# Substitutions in a minibinder against a Bacillales cupin

The target is a cupin from Bacillales.

Target sequence: MKFFRFDEEVKRSITAFNSRNVGISPIMKSAAPSQIGCMHFSGDSVLGMHPATCPQLFLVTDGSGWVKLRGEDPVPVEAGTAVFWETGEEHESGSANGMTAFVMEGEHFSPEKFMPALTPVKYNKN

Starting binder: DKDGEPKRIIQYVWMAFYKDKDGKDRKALVVINLTVPLSITDEDKIDLAALKYPLLAVEALRENPDLPELVVNAEFSEDFLN

Co-folded model of the target and the binder:
């Protein structure tokens, strides 16, 4: 499981074509179009442990939540965080207060080419 | 002409950050599915053409800023580069 960022802090301002007040954070470029779906996590939600059937990007766009691998502690995620799972990684996700995430499923993802890496913050209750 | 020319689809995904008509900070996921003839191999030219579509998408999003995503299906045209 790997983490990346696409928040406003890493955006590129666009001035091409006389543009103003717009920036973009690159996420992906692929020669093989992926399937893209939107997931709405309500409060106190869990999407239970299951394996990734293909490479998967989990793009948190609003709210906050957590992700985890089987046998590991949850890792907090927030808007602007991308989570990458390789084929076969068993993972679970959820949200206490609600989260919106876009899920991209496809082949040969290279998220490190487009997004800065993010070092995950360990969950600590004390 | 749509007859017989081999083509490929290149998918681009960006998070767009923009100000709406009221000056409020907004964001949306922009997905561009760009159809490109196989004869066109200049990746920088293709990427520059692809950049035009998120700008057009932002204009549409400013009219409806509650949209979390906009998907654009387009064909490559060198006319956008001039």
């Amino acid at each position: 499981m790997k983490f990346f960022r696409f928040d406003e802090e890493v955006k590129r301002s666009i001035t091409a074509f006389n543009s103003r007040n717009v920036g973009i954070s690159p996420i992906m470029k692929s020669a093989a179009p992926s399937q893209i779906g939107c997931m709405h996590f309500s409060g106190d939600s869990v999407l239970g442990m299951h394996p990734a059937t293909c490479p998967q990007l989990f793009l948190v766009t609003d709210g906050s939540g957590w992700v985890k691998l089987r046998g590991e502690d949850p890792v907090p995620v927030e808007a602007g965080t991308a989570v990458f799972w390789e084929t076969g990684e068993e993972h679970e996700s959820g949200s206490a207060n609600g989260m919106t995430a876009f899920v991209m499923e496809g082949e040969h993802f290279s998220p490190e080419k487009f997004m800065p890496a993010l070092t995950p913050v360990k969950y600590n209750k004390n | 002409d749509k007859d017989g020319e081999p083509k490929r689809i290149i998918q681009y995904v960006w998070m767009a950050f923009y100000k709406d008509k009221d000056g409020k900070d907004r964001k949306a996921l922009v997905v561009i599915n760009l159809t490109v003839p196989l004869s066109i191999t200049d990746e920088d030219k293709i990427d520059l053409a692809a950049l035009k579509y998120p700008l057009l998408a932002v204009e549409a999003l400013r009219e409806n800023p509650d949209l979390p995503e906009l998907v654009v299906n387009a064909e490559f045209s060198e006319d956008f580069l001039n």

All structures and binding effects described here are predicted by computation, and none is measured.

## The first and second strands

Would the binder substitutions I9M and K27N be a predicted gain or loss for binding? Neither one. On the first strand, M9 only grazes target P33, where isoleucine rested. On the second, uncharged N27 gives up the salt bridge to target D62 and the hydrogen bond to target T61, so both seem dispensable here.

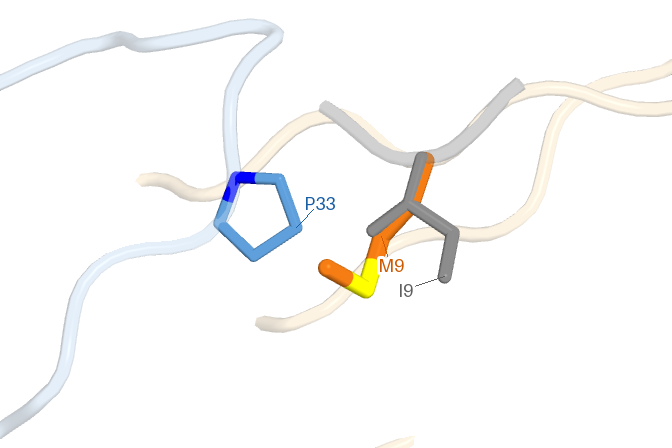
I9M beside target P33, with the old side chain gray, the new one orange and target residues blue. Each close-up shows one of several predicted models, with close polar atoms joined by dashes; the text goes by what most predictions agree on, which may be fewer bonds.

Which is predicted to bind more tightly, the W14F/L29F variant or the parent sequence, meaning the best design so far? They look equivalent. F14 covers target I24 and P26 as tryptophan did. F29 reaches beyond target F102 to I27 and L59, but lost contacts at target P33 and S34 may offset that.

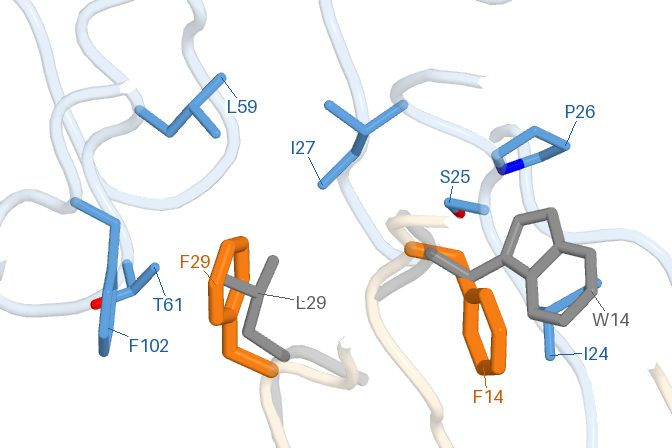
L29F and W14F near target I24, P26, I27, L59 and F102.

Is the binder improved by M15A and F17M? It appears not; predicted binding worsens. A15 no longer reaches target T61, while M17 leaves target D7 for I24 and S25. Binder K27 also loses its polar contacts. Backbone pairing survives at both substituted sites, suggesting that side-chain fit is what suffers.

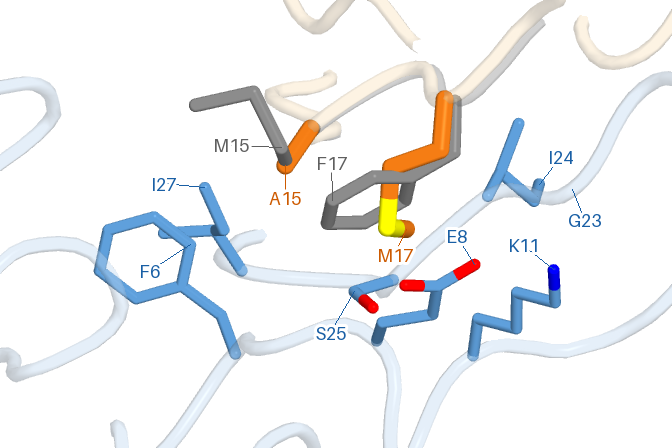
F17M and M15A near target F6, E8, K11, I24 and S25.

Is the predicted effect of K27V and R62A on affinity positive, negative or null? Strongly negative. V27 cannot bond to target T61 or D62, and A62 in the helix loses arginine's hydrogen bonds to the target backbone at R20 and N21. Since K27N was tolerated, suspicion falls on R62A, though this trial does not isolate it.

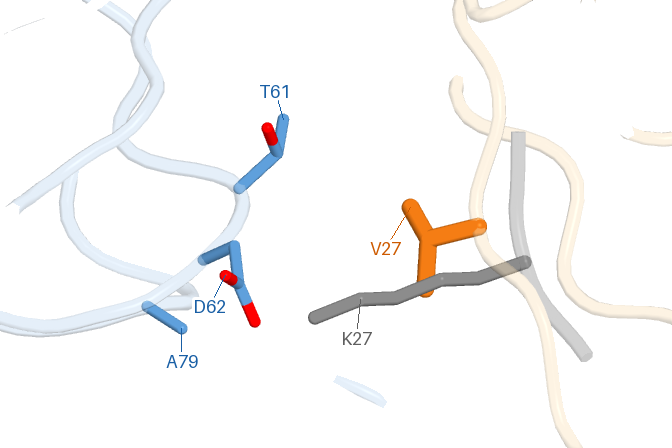
K27V near target T61, D62 and A79.

## The third strand and the first

Should P68K and E69F bring a gain or a loss in modelled binding? A gain, and both enter the parent sequence. On the third strand, F69 keeps glutamate's contact with target F102 and adds I36, plausibly suiting that nonpolar patch better than a charge. K68, in the adjoining loop, only brushes target D62. Binder L29 also gains contact with target L59.

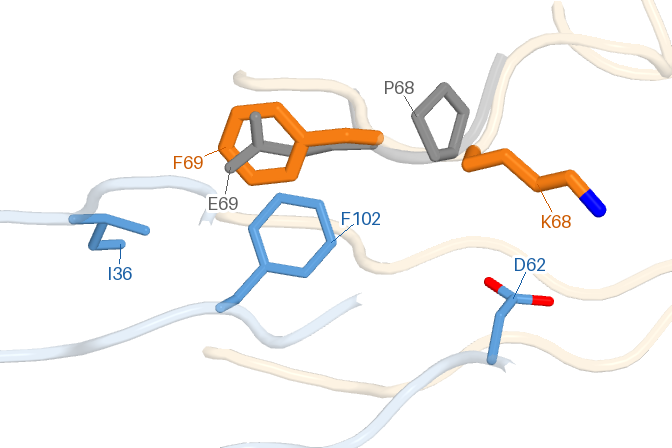
E69F and P68K near target I36, D62 and F102.

Does the M15Q/K68Y variant or the parent sequence have the tighter predicted binding? Neither. Q15 keeps target F6 and its backbone bond to S25 but leaves T61. Y68 swaps a faint contact with target D62 for a place against F102. Either the changes cancel or neither matters much.

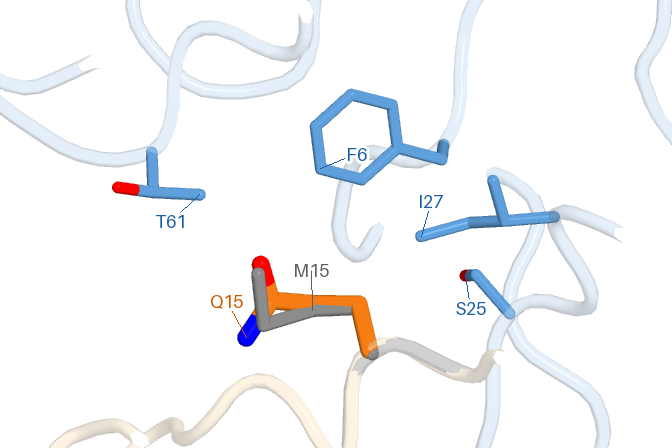
M15Q near target F6, S25, I27 and T61.

Do I10Y and W14I improve the binder? Apparently not; predicted binding holds steady. Y10 shifts from target K29 to A31. I14 still meets target I24 and P26, so binder position 14 seems not to need an aromatic ring.

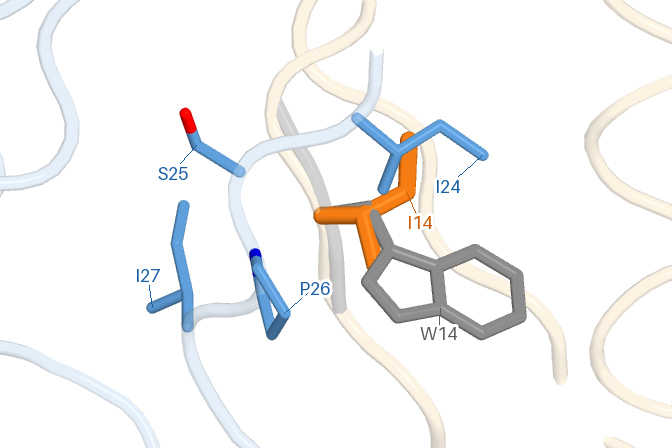
W14I beside target I24, S25, P26 and I27.

Are W14M and Y18F positive, negative or null for computed affinity? Positive, and both are carried forward. M14 keeps target I24 but leaves P26, and F18, like tyrosine, only skims target N21 and V22. Binder Q11 and K19 lose contacts too, so the contacts do not explain this gain.

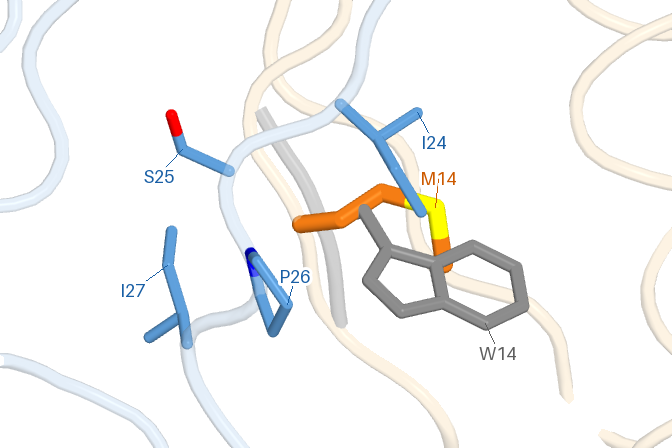
W14M beside target I24, S25, P26 and I27.

## The helix and the first strand

Would D47N and L51Y, both in the helix, be a gain or a loss? A predicted loss. N47 reduces a salt bridge with target K29 to a hydrogen bond, and Y51 trades a light touch on target F17 for contact with I24. The salt bridge that binder K68 now makes with target D62 also disappears. Weaker charge pairing may be responsible.

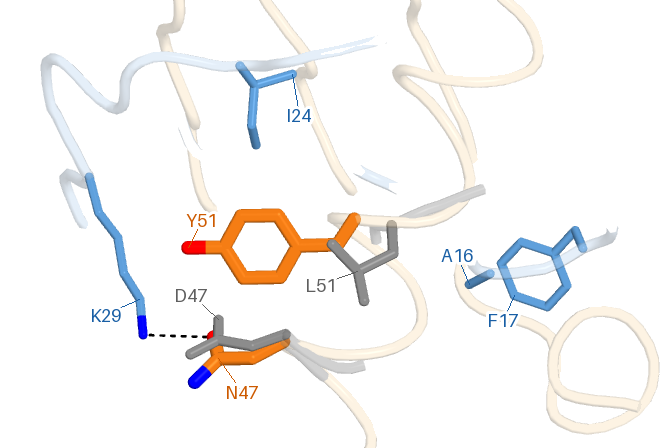
D47N and L51Y near target A16, F17, I24 and K29.

Between the Q11F/F18I variant and the parent sequence, which is expected to bind better? The parent, by a wide margin. F11 keeps the backbone bond to target S30 but loses glutamine's contact with P33 and its hydrogen bonds to S34, which a phenyl ring cannot make. I18 gains contact with target V22, making Q11F the likelier cause.

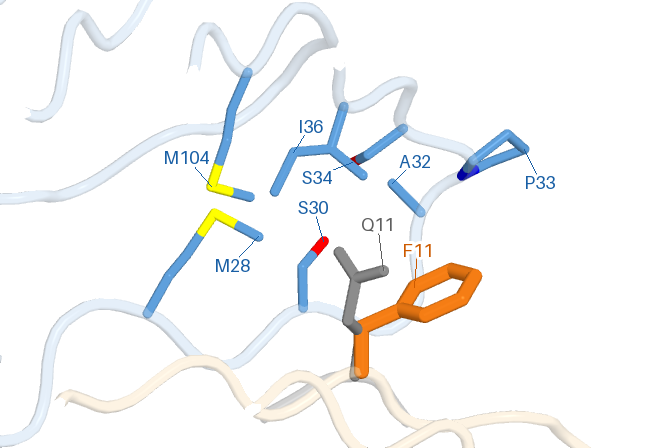
Q11F near target M28, S30, P33 and S34.

Is the binder better with M15K and A16V? It seems not; predicted binding is about the same. K15 stays against target F6 while leaving T61, and V16 makes firmer contact with target I24. Lysine's long carbon chain may stand in adequately for methionine.

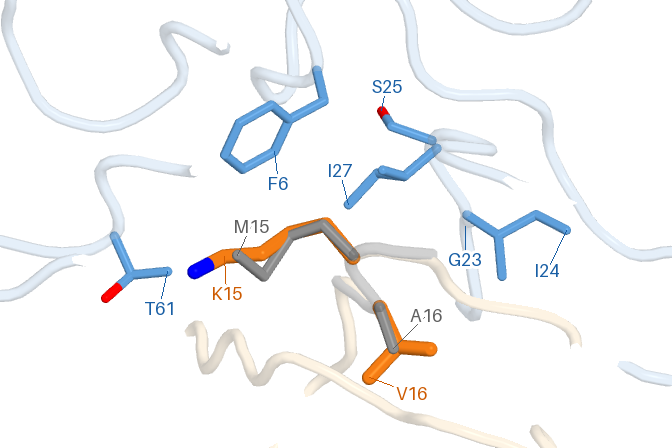
M15K and A16V near target F6, I24, S25 and T61.

Do I10V and E43P have a positive, negative or null effect on predicted affinity? Null. V10 lies against target K29 as isoleucine did. P43 in the helix forfeits a salt bridge to that lysine, perhaps cheaply because binder D47 still pairs with it.

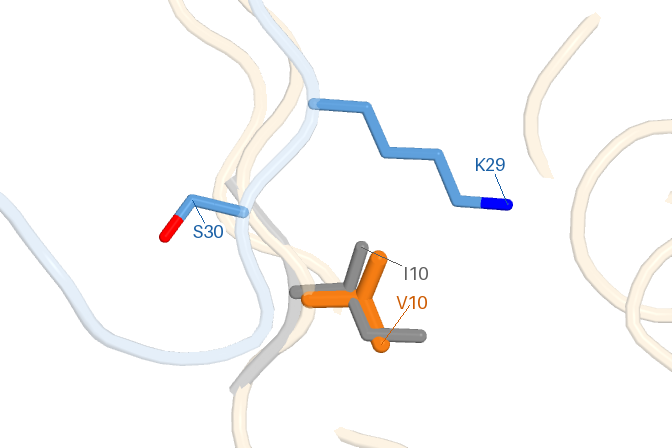
I10V beside target K29 and S30.

Are F17R and L55F a gain or a loss for modelled binding? A loss. R17 adds a salt bridge to target E8 and hydrogen bonds to F6 and S25. In the helix, F55 keeps target F17 and S19 but loses I14 and V22. Binder K27 replaces K68 as the partner of target D62. The new polar bonds may not repay the cost of partly burying a charge, or the poorer helix fit may dominate.

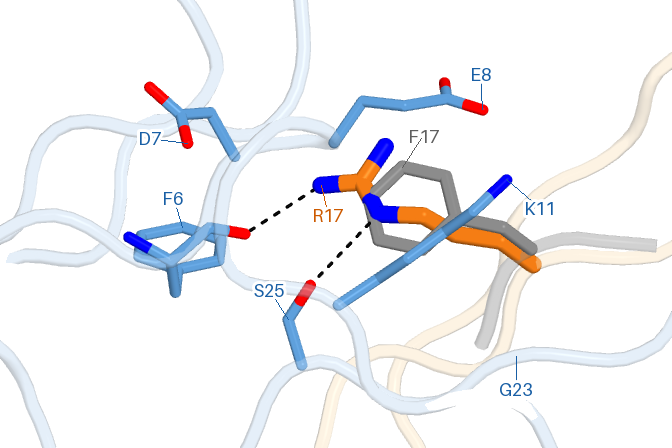
F17R near target F6, D7, E8, K11 and S25.

Which should bind more tightly, the V13A/A16F variant or the parent sequence? They are predicted to be alike. A13 preserves valine's backbone bonds to target I27 and M28 and its contact with M104. F16 settles against target V22 and I24, but binder V58 loses V22, so the extra bulk may merely redistribute contacts.

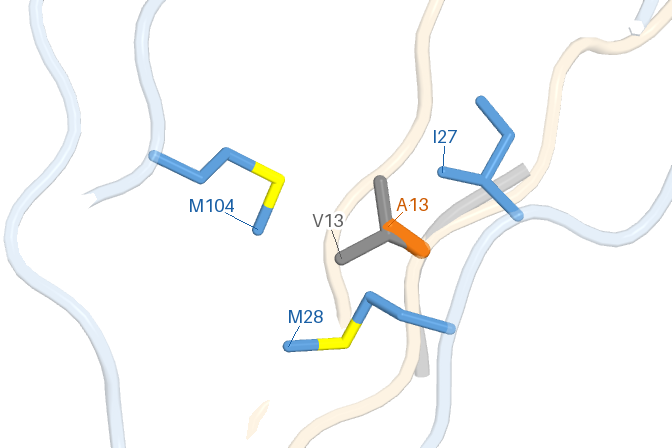
V13A beside target I27, M28 and M104.

## Around target F6, I24 and F102

Do M14F and K68P make a better binder? It appears not; predicted binding weakens. F14 meets target I24 as methionine does, while P68 loses the salt bridge to target D62. Binder L55 also leaves target S19 and V22. Because this pair partly undoes both earlier gains, either substitution could be responsible.

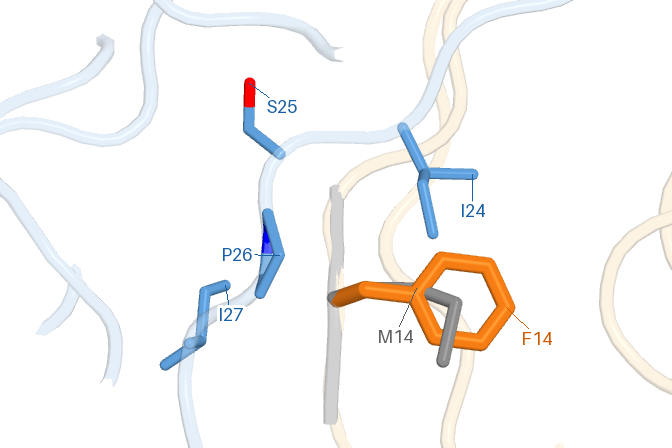
M14F beside target I24, S25, P26 and I27.

Is the computed effect of M15L and P54L on affinity positive, negative or null? Positive, and both join the parent sequence. L15 keeps target F6 and S25 but leaves T61. L54 rests against target I24, which proline hardly reached, and leucine generally suits a helix better. Binder K19 also regains its backbone bond to target N21.

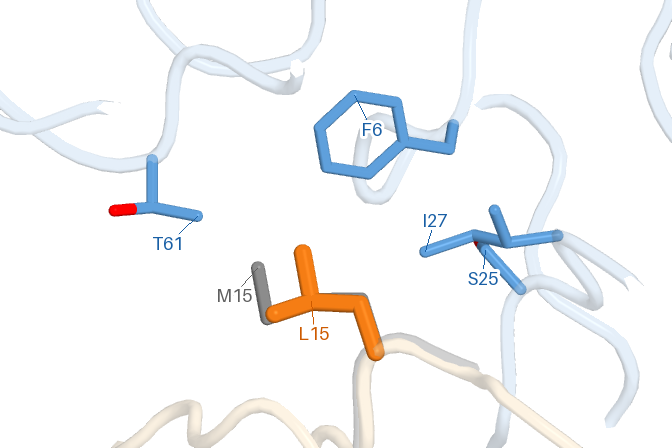
M15L near target F6, S25, I27 and T61.

Would L48I and F69D yield a predicted gain or loss? Neither. I48 in the helix draws back from target F17, and D69 keeps target F102 but loses I36. Tolerance of an acid here cautions against crediting F69 alone for the earlier gain.

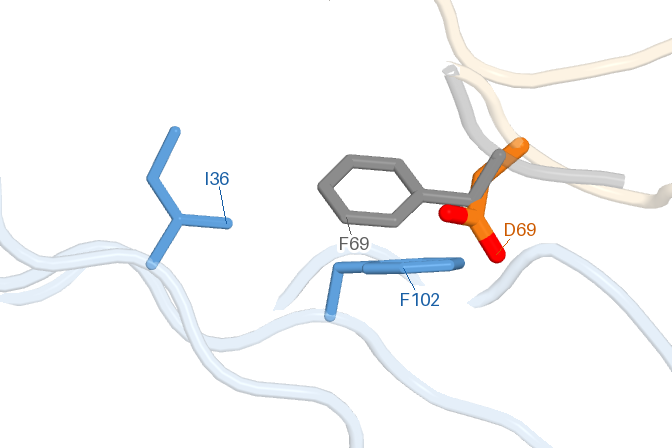
F69D near target I36 and F102.

Does the I9V/L15M variant or the parent sequence come out ahead in predicted binding? They look level. V9 still contacts target P33, and M15 recovers target T61. Restoring methionine at no apparent cost hints that P54L supplied more of the previous improvement.

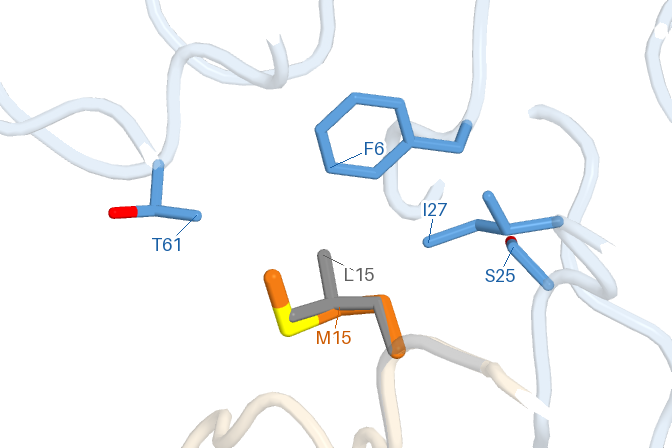
L15M near target F6, S25, I27 and T61.

Is the binder improved by V13L and F17Y? Apparently not; predicted binding declines. L13 keeps its backbone bonds but loses side-chain contact with target M28, and nearby binder I9 and Q11 leave target P33. Y17 adds hydrogen bonds to the target backbone at F6 and E8. Leucine may fit poorly, or the hydroxyl may cost more to bury than it returns.

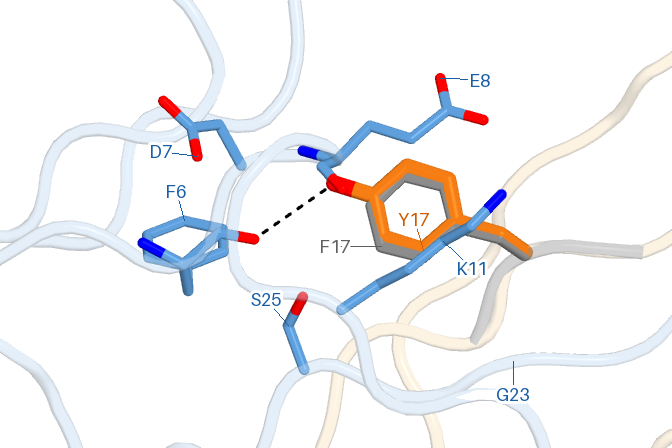
F17Y near target F6, D7, E8, K11 and G23.

## The whole interface

The best design carries W14M, M15L, Y18F, P54L, P68K and E69F. It is predicted to bind far better than the starting binder, with a confidently modelled interface.

Best design: DKDGEPKRIIQYVMLAFFKDKDGKDRKALVVINLTVPLSITDEDKIDLAALKYLLLAVEALRENPDLKFLVVNAEFSEDFLN

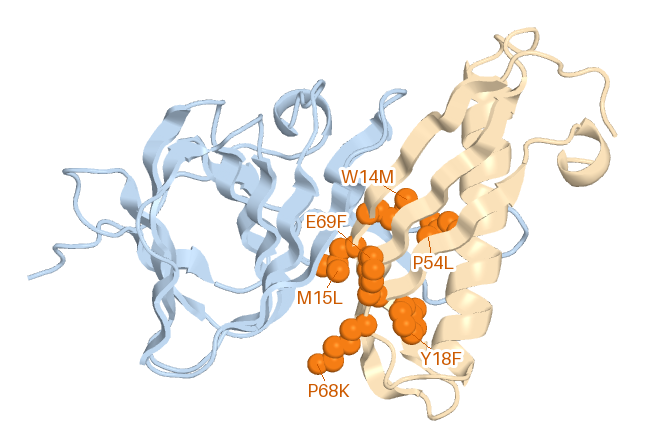
The final complex, with the target pale blue, the binder pale orange and side chains that differ from the start as orange spheres.

The predictions favor a binder strand paired with the target backbone from N21 to S30, through binder positions 11, 13, 15, 17 and 19. Along it they favor glutamine at 11 to bond with target S34, a small nonpolar residue at 13, methionine at 14 and phenylalanine at 17. Position 15 accepts several longer side chains against target F6, and positions 9, 10 and 16 are permissive.

In the helix, they favor leucines at 51, 54 and 55 against target I14, F17 and I24, aspartate at 47 for target K29, and arginine at 62 for the target backbone at R20 and N21. Binder L29, V31 and F69 cover target I36 and F102, though position 69 also tolerates an acid.

The predictions disfavor variants that put a ring at 11, replace F17, add aromatic bulk at 51 or 55, remove R62 or restore proline at 68. Each came with a second substitution, so individual blame remains an inference. Extra polar bonds alone do not ensure better predicted binding.